# Editing a nanobody against prephenate dehydratase

The target is prephenate dehydratase from an unclassified Prevotella, possibly a single domain of it.

Target sequence: MCDPWNADSLRDLHQVDKASLVFAVPHEEGQLSQILSIFSFYKINLTKIQSLPIIGREWEYLFYVDVTYNDYIRYRQSIDAVRPLTKALKILGEYVAKN

Starting nanobody, numbered sequentially along the chain: QVKLEESGGGLVQAGGSLRLSCAASGSTSNIVYIGWFRQAPGKEREFVADIVPFLGLIYYADSVKGRFTIYRDNYKNTVYLQMNSLKPEDTAVYYCNAGLLNSNTIYWGQGTQVTVSS

Here is the predicted structure of the unmutated complex.
Amino acid sequence: MCDPWNADSLRDLHQVDKASLVFAVPHEEGQLSQILSIFSFYKINLTKIQSLPIIGREWEYLFYVDVTYNDYIRYRQSIDAVRPLTKALKILGEYVAKN
Amino acid sequence: QVKLEESGGGLVQAGGSLRLSCAASGSTSNIVYIGWFRQAPGKEREFVADIVPFLGLIYYADSVKGRFTIYRDNYKNTVYLQMNSLKPEDTAVYYCNAGLLNSNTIYWGQGTQVTVSS
């Protein structure tokens, strides 16, 4: 749970270590596996993954993932490495996870 | 919880146009996609179009491609289906649906009737 809904805005701006992402992947063998391998290579920890098939089009899946990371630059590099494997990717938000 | 309300259906002559609206209310920040389906009497429900607003991805069934356009309102969680060059075979009840983050439930509207007369 993102417990500190609180007003510590300087910490929130400079200390993010969690993100929520959405991306679309062609329904082809190995596509998701490749993406997960890239996150693993960059030391990105997936804390949640949810697939969402779009009713009526079975050749494409949406994935919602929550990730945590220790190095913001490495995390952004992982996004850059993953994006070409997706039809589209968006960072929904970057947060501070409560310890 | 999300509620979906369709509107804009009605009677139109072949070759005419209608615009359907799907207005979402409730916990709408979790909506991932909104789509349109239709069901004619005696037929199974048929996919028409969908949109993934966050990603800008749009898809159309072959039967409506080039005639129908799906798009969203810039200011709220409303999706439109512009239907041009309507044919009698487009006659159906049109339903919108929505998929949500963190839910296995697909939400459906109540439907709006479109009747295309020859």

All structures and binding effects here are computed predictions, not laboratory measurements.

Step 1. Problem: The template, meaning the best design so far, is the starting nanobody. Its Tyr33 touches target Leu52 and Ile54, Tyr59 touches target Arg57 and Trp59, and Asn102 hydrogen-bonds to target Lys48 and the Gln50 backbone. Are tyrosine 33 to methionine, tyrosine 59 to methionine and asparagine 102 to aspartate together a predicted improvement? Solution: No, a step backward. No reliable binding arrangement emerges, so no single edit can be blamed.

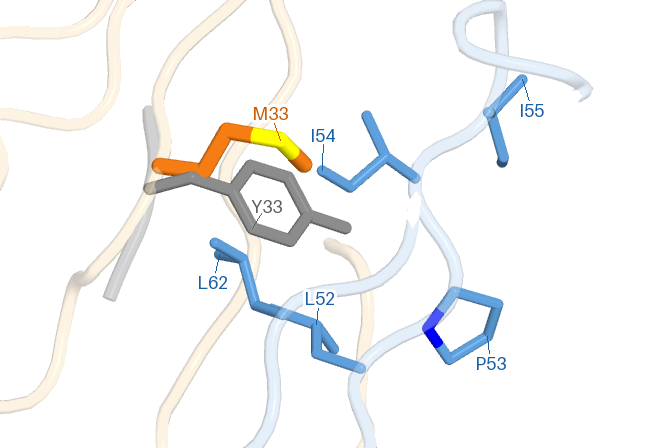
Tyrosine 33 to methionine near target Leu52, Ile54 and Ile55, with the old side chain gray, the new one orange and target residues blue. Throughout, dashed lines are the polar contacts of just the one model drawn; the text follows the consensus of the predictions, so the two can differ.

Step 2. Problem: Binder Leu55 nestles among target Val22, Phe23, Ala88 and Leu89, while Leu101 meets target Tyr64. Are leucine 55 to isoleucine and leucine 101 to methionine bad news for binding? Solution: Yes, predicted binding suffers, and the nanobody's placement becomes uncertain. Isoleucine branches closer to the backbone and may fit this patch poorly, though methionine could also be responsible.

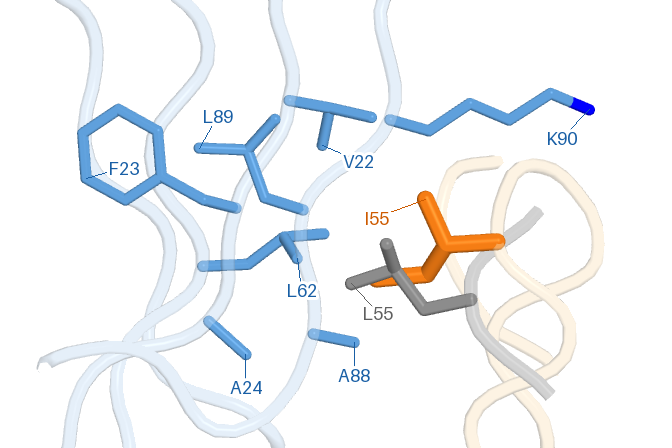
Leucine 55 to isoleucine near target Val22, Phe23, Ala88 and Leu89.

Step 3. Problem: The template keeps the contacts described in step 1. Estimate the effect of tyrosine 33 to glutamate, tyrosine 59 to leucine and asparagine 102 to proline. Solution: They likely impair binding, leaving no trustworthy complex. Charge beside a hydrophobic patch, a lost ring or a stiffened loop could each contribute.

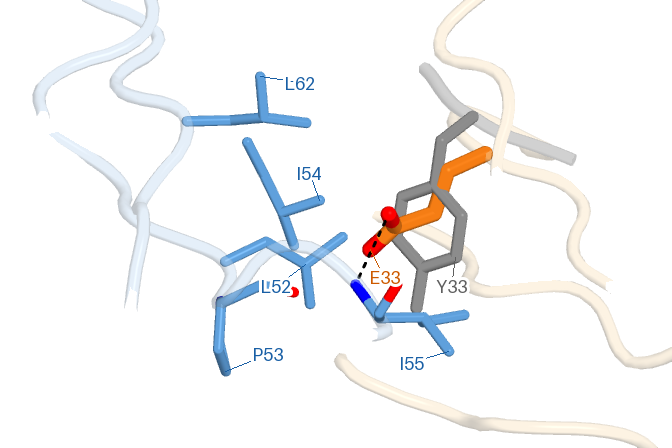
Tyrosine 33 to glutamate near target Leu52, Ile54 and Ile55.

Step 4. Problem: Binder Leu101, in CDR3, rests against target Tyr64. Is leucine 101 to phenylalanine predicted to improve on the template? Solution: No, the two are roughly equal, and the template stays. The ring keeps Tyr64 and also reaches target Leu92, suggesting room for extra bulk but little reward for it.

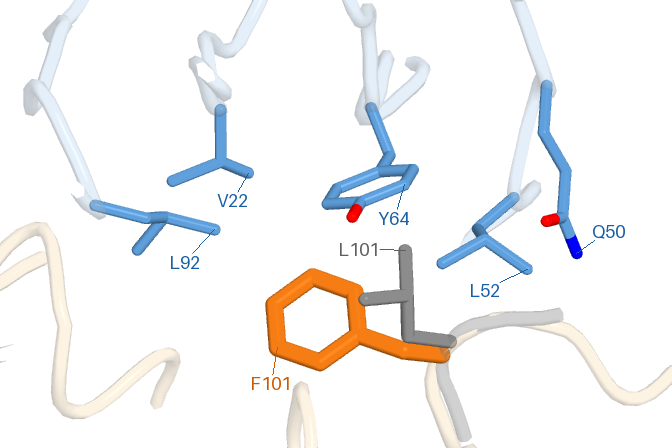
Leucine 101 to phenylalanine near target Tyr64 and Leu92.

Step 5. Problem: Binder Tyr33 and Leu55 cover their hydrophobic patches, and Asp50 forms a salt bridge with target Arg57. Do tyrosine 33 to serine, aspartate 50 to serine and leucine 55 to lysine hurt? Solution: Yes, predicted binding suffers, with no dependable fit. Burying lysine's charge near target Phe23 and Leu89 is a plausible cause, but it is not tested alone.

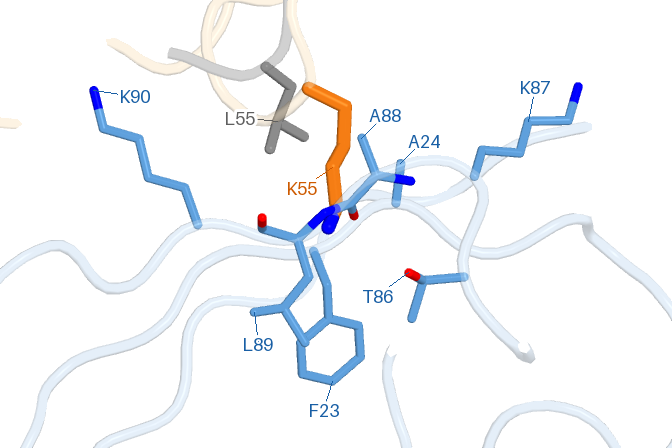
Leucine 55 to lysine near target Phe23, Ala88 and Leu89, with the variant overlaid on the earlier design's pose.

Step 6. Problem: Binder Val52 touches target Leu62, Asn102 bonds to target Lys48 and Gln50, and Ile106 touches target Ile55. Estimate the effect of valine 52 to tryptophan, asparagine 102 to glutamate and isoleucine 106 to valine. Solution: They likely impair binding, and the complex cannot be modelled with confidence. Tryptophan may crowd a space suited to valine, although the other edits remain suspects.

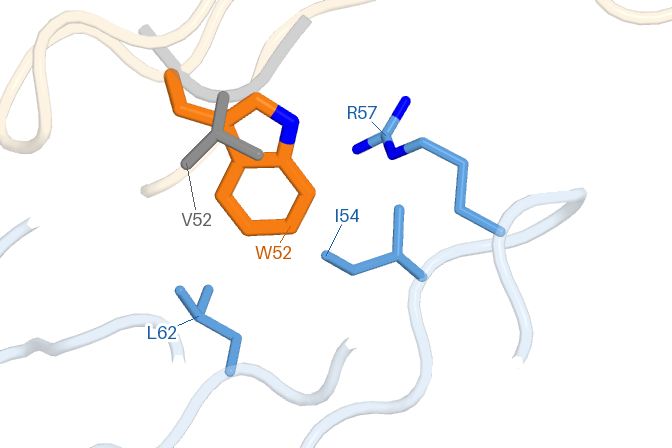
Valine 52 to tryptophan near target Ile54, Arg57 and Leu62.

Step 7. Problem: Binder Val32 contacts target Leu52 and Tyr64, and Asn102 retains both hydrogen bonds. Are valine 32 to leucine and asparagine 102 to glycine a predicted improvement? Solution: No, roughly equal, so neither is kept. Leu32 trades Tyr64 for target Leu62, Gly102 only grazes target Gln50 and Leu52, and binder Leu55 gains target Lys90. The asparagine's bonds seem dispensable, or their loss is offset.

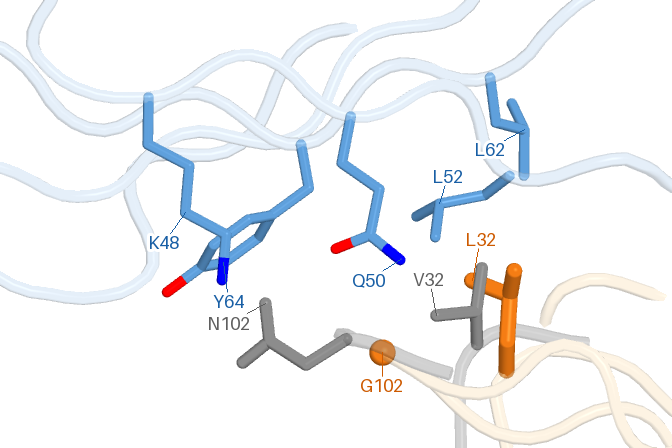
Valine 32 to leucine and asparagine 102 to glycine near target Lys48, Gln50, Leu52 and Tyr64.

Step 8. Problem: Binder Phe54, in CDR2, lies against target Leu92. Is phenylalanine 54 to aspartate bad news for binding? Solution: No, good news: predicted binding rises sharply, and this variant becomes the template. Asp54 hydrogen-bonds to target Tyr64. A small carboxylate that can accept a bond from the tyrosine hydroxyl apparently suits this spot much better than a bulky ring.

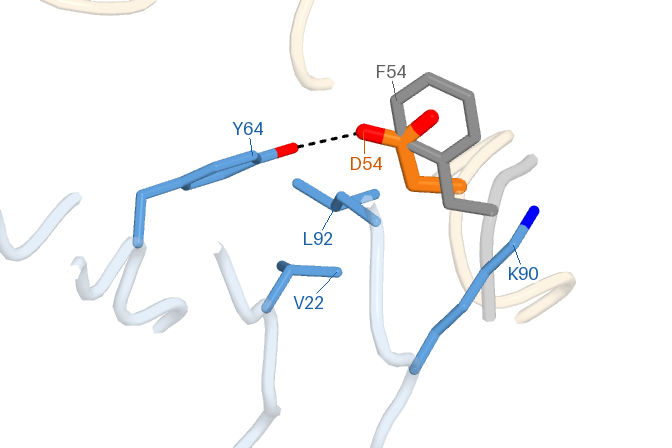
Phenylalanine 54 to aspartate near target Tyr64 and Leu92.

Step 9. Problem: Binder Val32 touches target Leu52 and Tyr64. Tyr33 now touches target Ile54 and hydrogen-bonds to the Ile55 backbone, while Asn102 has a backbone bond with target Gln50. Estimate the effect of valine 32 to leucine, tyrosine 33 to isoleucine and asparagine 102 to glycine. Solution: They likely impair binding and are discarded. Gly102 keeps its bond, but Leu32 loses Tyr64, and Ile33 touches target Ile54 and Leu62 without bonding. Binder Asp54 also loses its bond to Tyr64. Since the other two edits were neutral in step 7, suspicion falls on isoleucine, though the template has since changed.

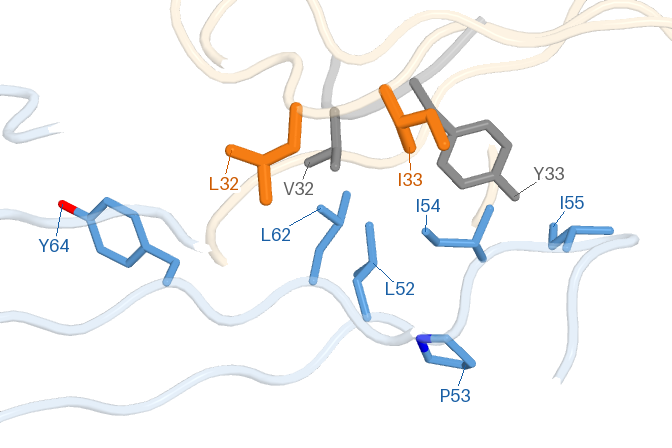
Valine 32 to leucine and tyrosine 33 to isoleucine near target Leu52, Ile54, Ile55 and Tyr64.

Step 10. Problem: Binder Asp50 pairs with target Arg57, and Asn97 just brushes target Ile55. Are aspartate 50 to asparagine and asparagine 97 to tyrosine a predicted improvement? Solution: Yes, and both enter the template. Asn50 gives up the salt bridge and skims target Ile54 and Ile55. Tyr97 leans on Ile55 and bonds to its backbone, while binder Tyr33 gains a bond to the target's Pro53 backbone. Gripping this backbone may outweigh the charge pair, but neither edit is isolated.

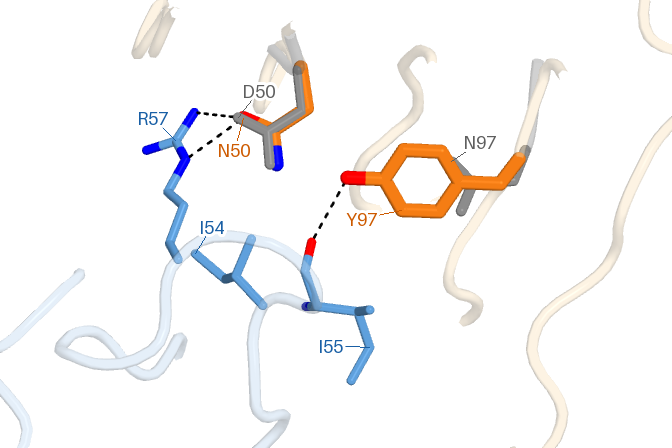
Aspartate 50 to asparagine and asparagine 97 to tyrosine near target Ile54, Ile55 and Arg57.

Step 11. Problem: Binder Gly99 has no lasting contact with the target. Does glycine 99 to leucine hurt? Solution: No, the prediction is neutral, and glycine stays. Leucine finds no steady partner either, and contacts gained and lost elsewhere seem to cancel.

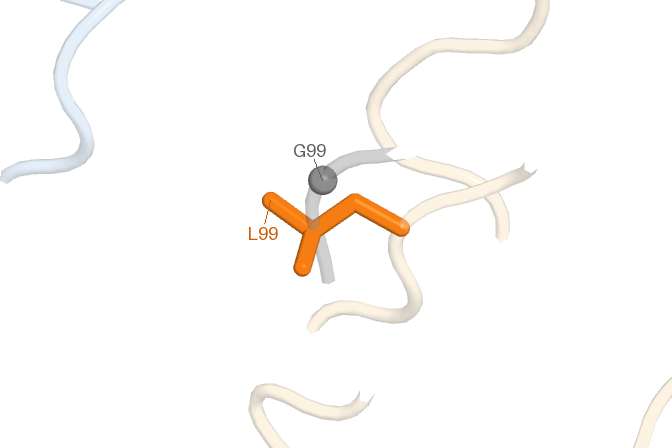
Glycine 99 to leucine, with no target residue near enough to draw.

Step 12. Problem: Binder Asn102 touches and hydrogen-bonds to target Gln50. Estimate the effect of asparagine 102 to threonine. Solution: It likely maintains binding, and the template stands. Thr102 makes no persistent contact, but binder Leu101 picks up a backbone bond with Gln50, which may compensate.

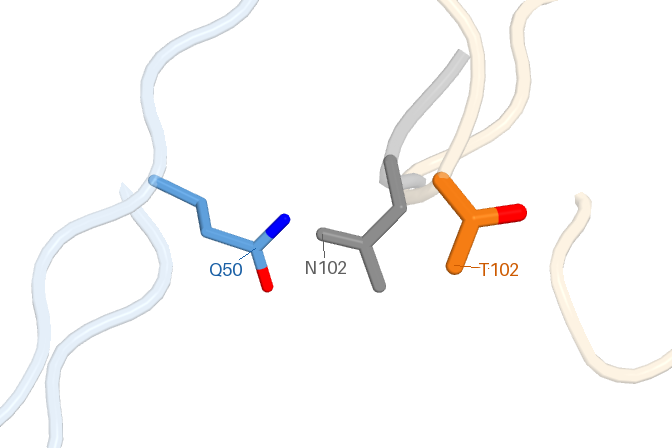
Asparagine 102 to threonine near target Gln50.

Step 13. Problem: Binder Tyr33 bonds to the backbone of target Pro53 and Ile55 and touches Ile54 and Ile55, while Gly99 has no partner. Are tyrosine 33 to asparagine and glycine 99 to leucine a predicted improvement? Solution: No, roughly equal, so neither is adopted. Asn33 retains only the Ile55 contact and bond, Leu99 reaches target Leu52, and binder Tyr97 loses its bond to Ile55. A small amide can apparently do much of the job at position 33.

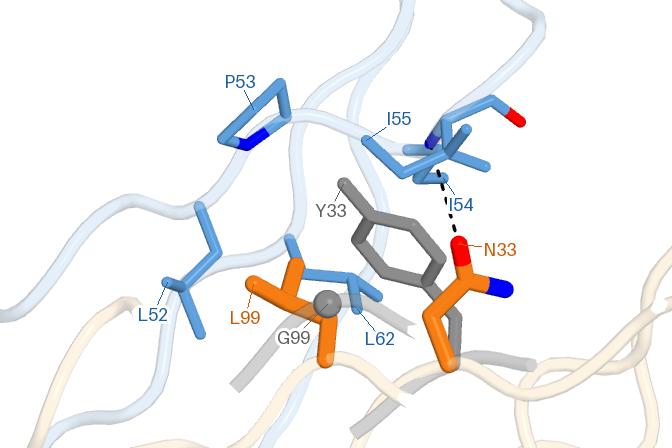
Tyrosine 33 to asparagine and glycine 99 to leucine near target Leu52, Pro53 and Ile55.

Step 14. Problem: Binder Thr28 makes no steady contact, Tyr33 bonds to target Pro53 and Ile55, and Tyr97 touches and bonds to Ile55. Are threonine 28 to valine, tyrosine 33 to asparagine and tyrosine 97 to asparagine bad news? Solution: No, predicted binding rises, and all three enter the template, restoring the original Asn97. Asn33 holds both backbone bonds, Asn97 hardly reaches Ile55, and binder Phe47 and Asn50 close in on it. Smaller side chains may let the target loop settle closer. Val28 stays off the interface, so contacts explain no role for it.

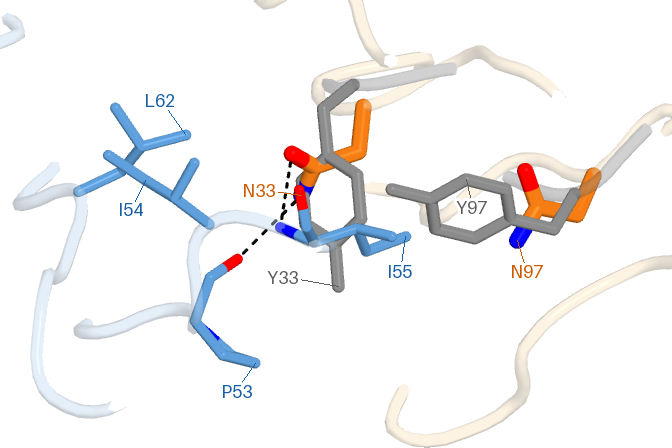
Tyrosine 33 to asparagine and tyrosine 97 to asparagine near target Pro53, Ile54 and Ile55.

Step 15. Problem: Binder Tyr59 lies against target Ile54, Arg57 and Lys87, hydrogen-bonding to the last. Estimate the effect of tyrosine 59 to tryptophan. Solution: It likely impairs binding, so tyrosine stays. Trp59 keeps Ile54 and Arg57 but loses Lys87, probably for want of the hydroxyl. Binder Asn50 also loses its bond to the target's Ile55 backbone.

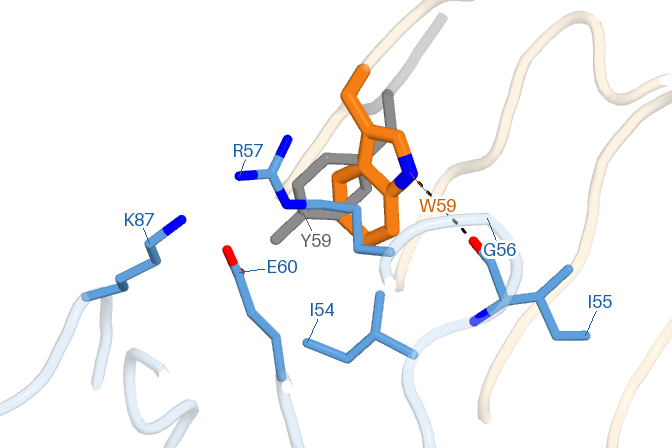
Tyrosine 59 to tryptophan near target Ile54, Arg57 and Lys87.

Step 16. Problem: Binder Tyr59 still spans target Ile54, Arg57 and Lys87. Is tyrosine 59 to asparagine a predicted improvement? Solution: No, a large step backward. Asn59 touches only Arg57, and binder Asn50 loses both its contact and its bond with target Ile55. Comparison with tryptophan suggests that the ring and the hydroxyl's reach both matter.

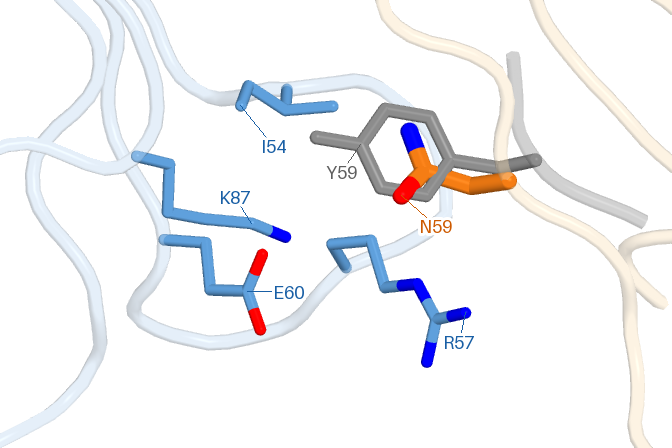
Tyrosine 59 to asparagine near target Ile54, Arg57 and Lys87.

The best design overall comes from step 14 and is predicted to bind far better than the start, with a confidently modelled interface. It carries threonine 28 to valine, tyrosine 33 to asparagine, aspartate 50 to asparagine and phenylalanine 54 to aspartate.

Final sequence: QVKLEESGGGLVQAGGSLRLSCAASGSVSNIVNIGWFRQAPGKEREFVANIVPDLGLIYYADSVKGRFTIYRDNYKNTVYLQMNSLKPEDTAVYYCNAGLLNSNTIYWGQGTQVTVSS

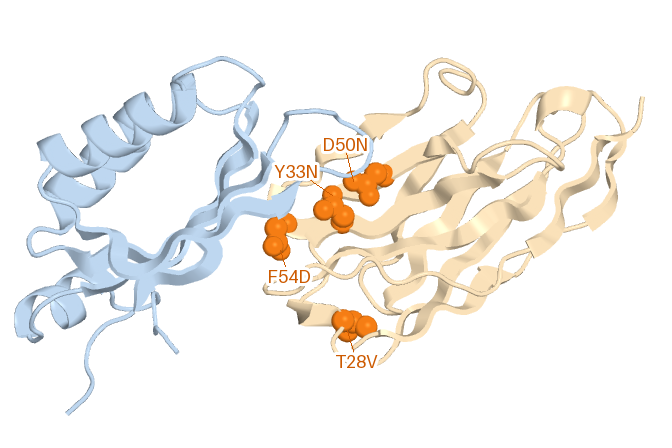
The final complex, with the target pale blue, the binder pale orange and side chains that differ from the start as orange spheres.

Against this target, the predictions favor aspartate at binder position 54, bonding to target Tyr64, and tyrosine at 59, spanning target Ile54, Arg57 and Lys87. These preferences rest on single edits. With less certainty, they favor neutral amides at binder positions 33 and 50, which bond to the target backbone at Pro53 and Ile55 while framework Phe37 and Phe47 flank Ile55. The salt bridge to Arg57 appears unnecessary.

Hydrophobic residues complete the modelled interface: binder Leu55 among target Val22, Phe23, Ala24, Ala88 and Leu89, and binder Val32, Val52 and Leu101 around target Leu52, Leu62 and Tyr64. Binder positions 99, 101 and 102 tolerate some change without gain. The predictions argue against phenylalanine at binder position 54 and replacing Tyr59 and, from combined edits only, against altering Leu55, enlarging Val52 or putting a purely hydrophobic or charged side chain at 33.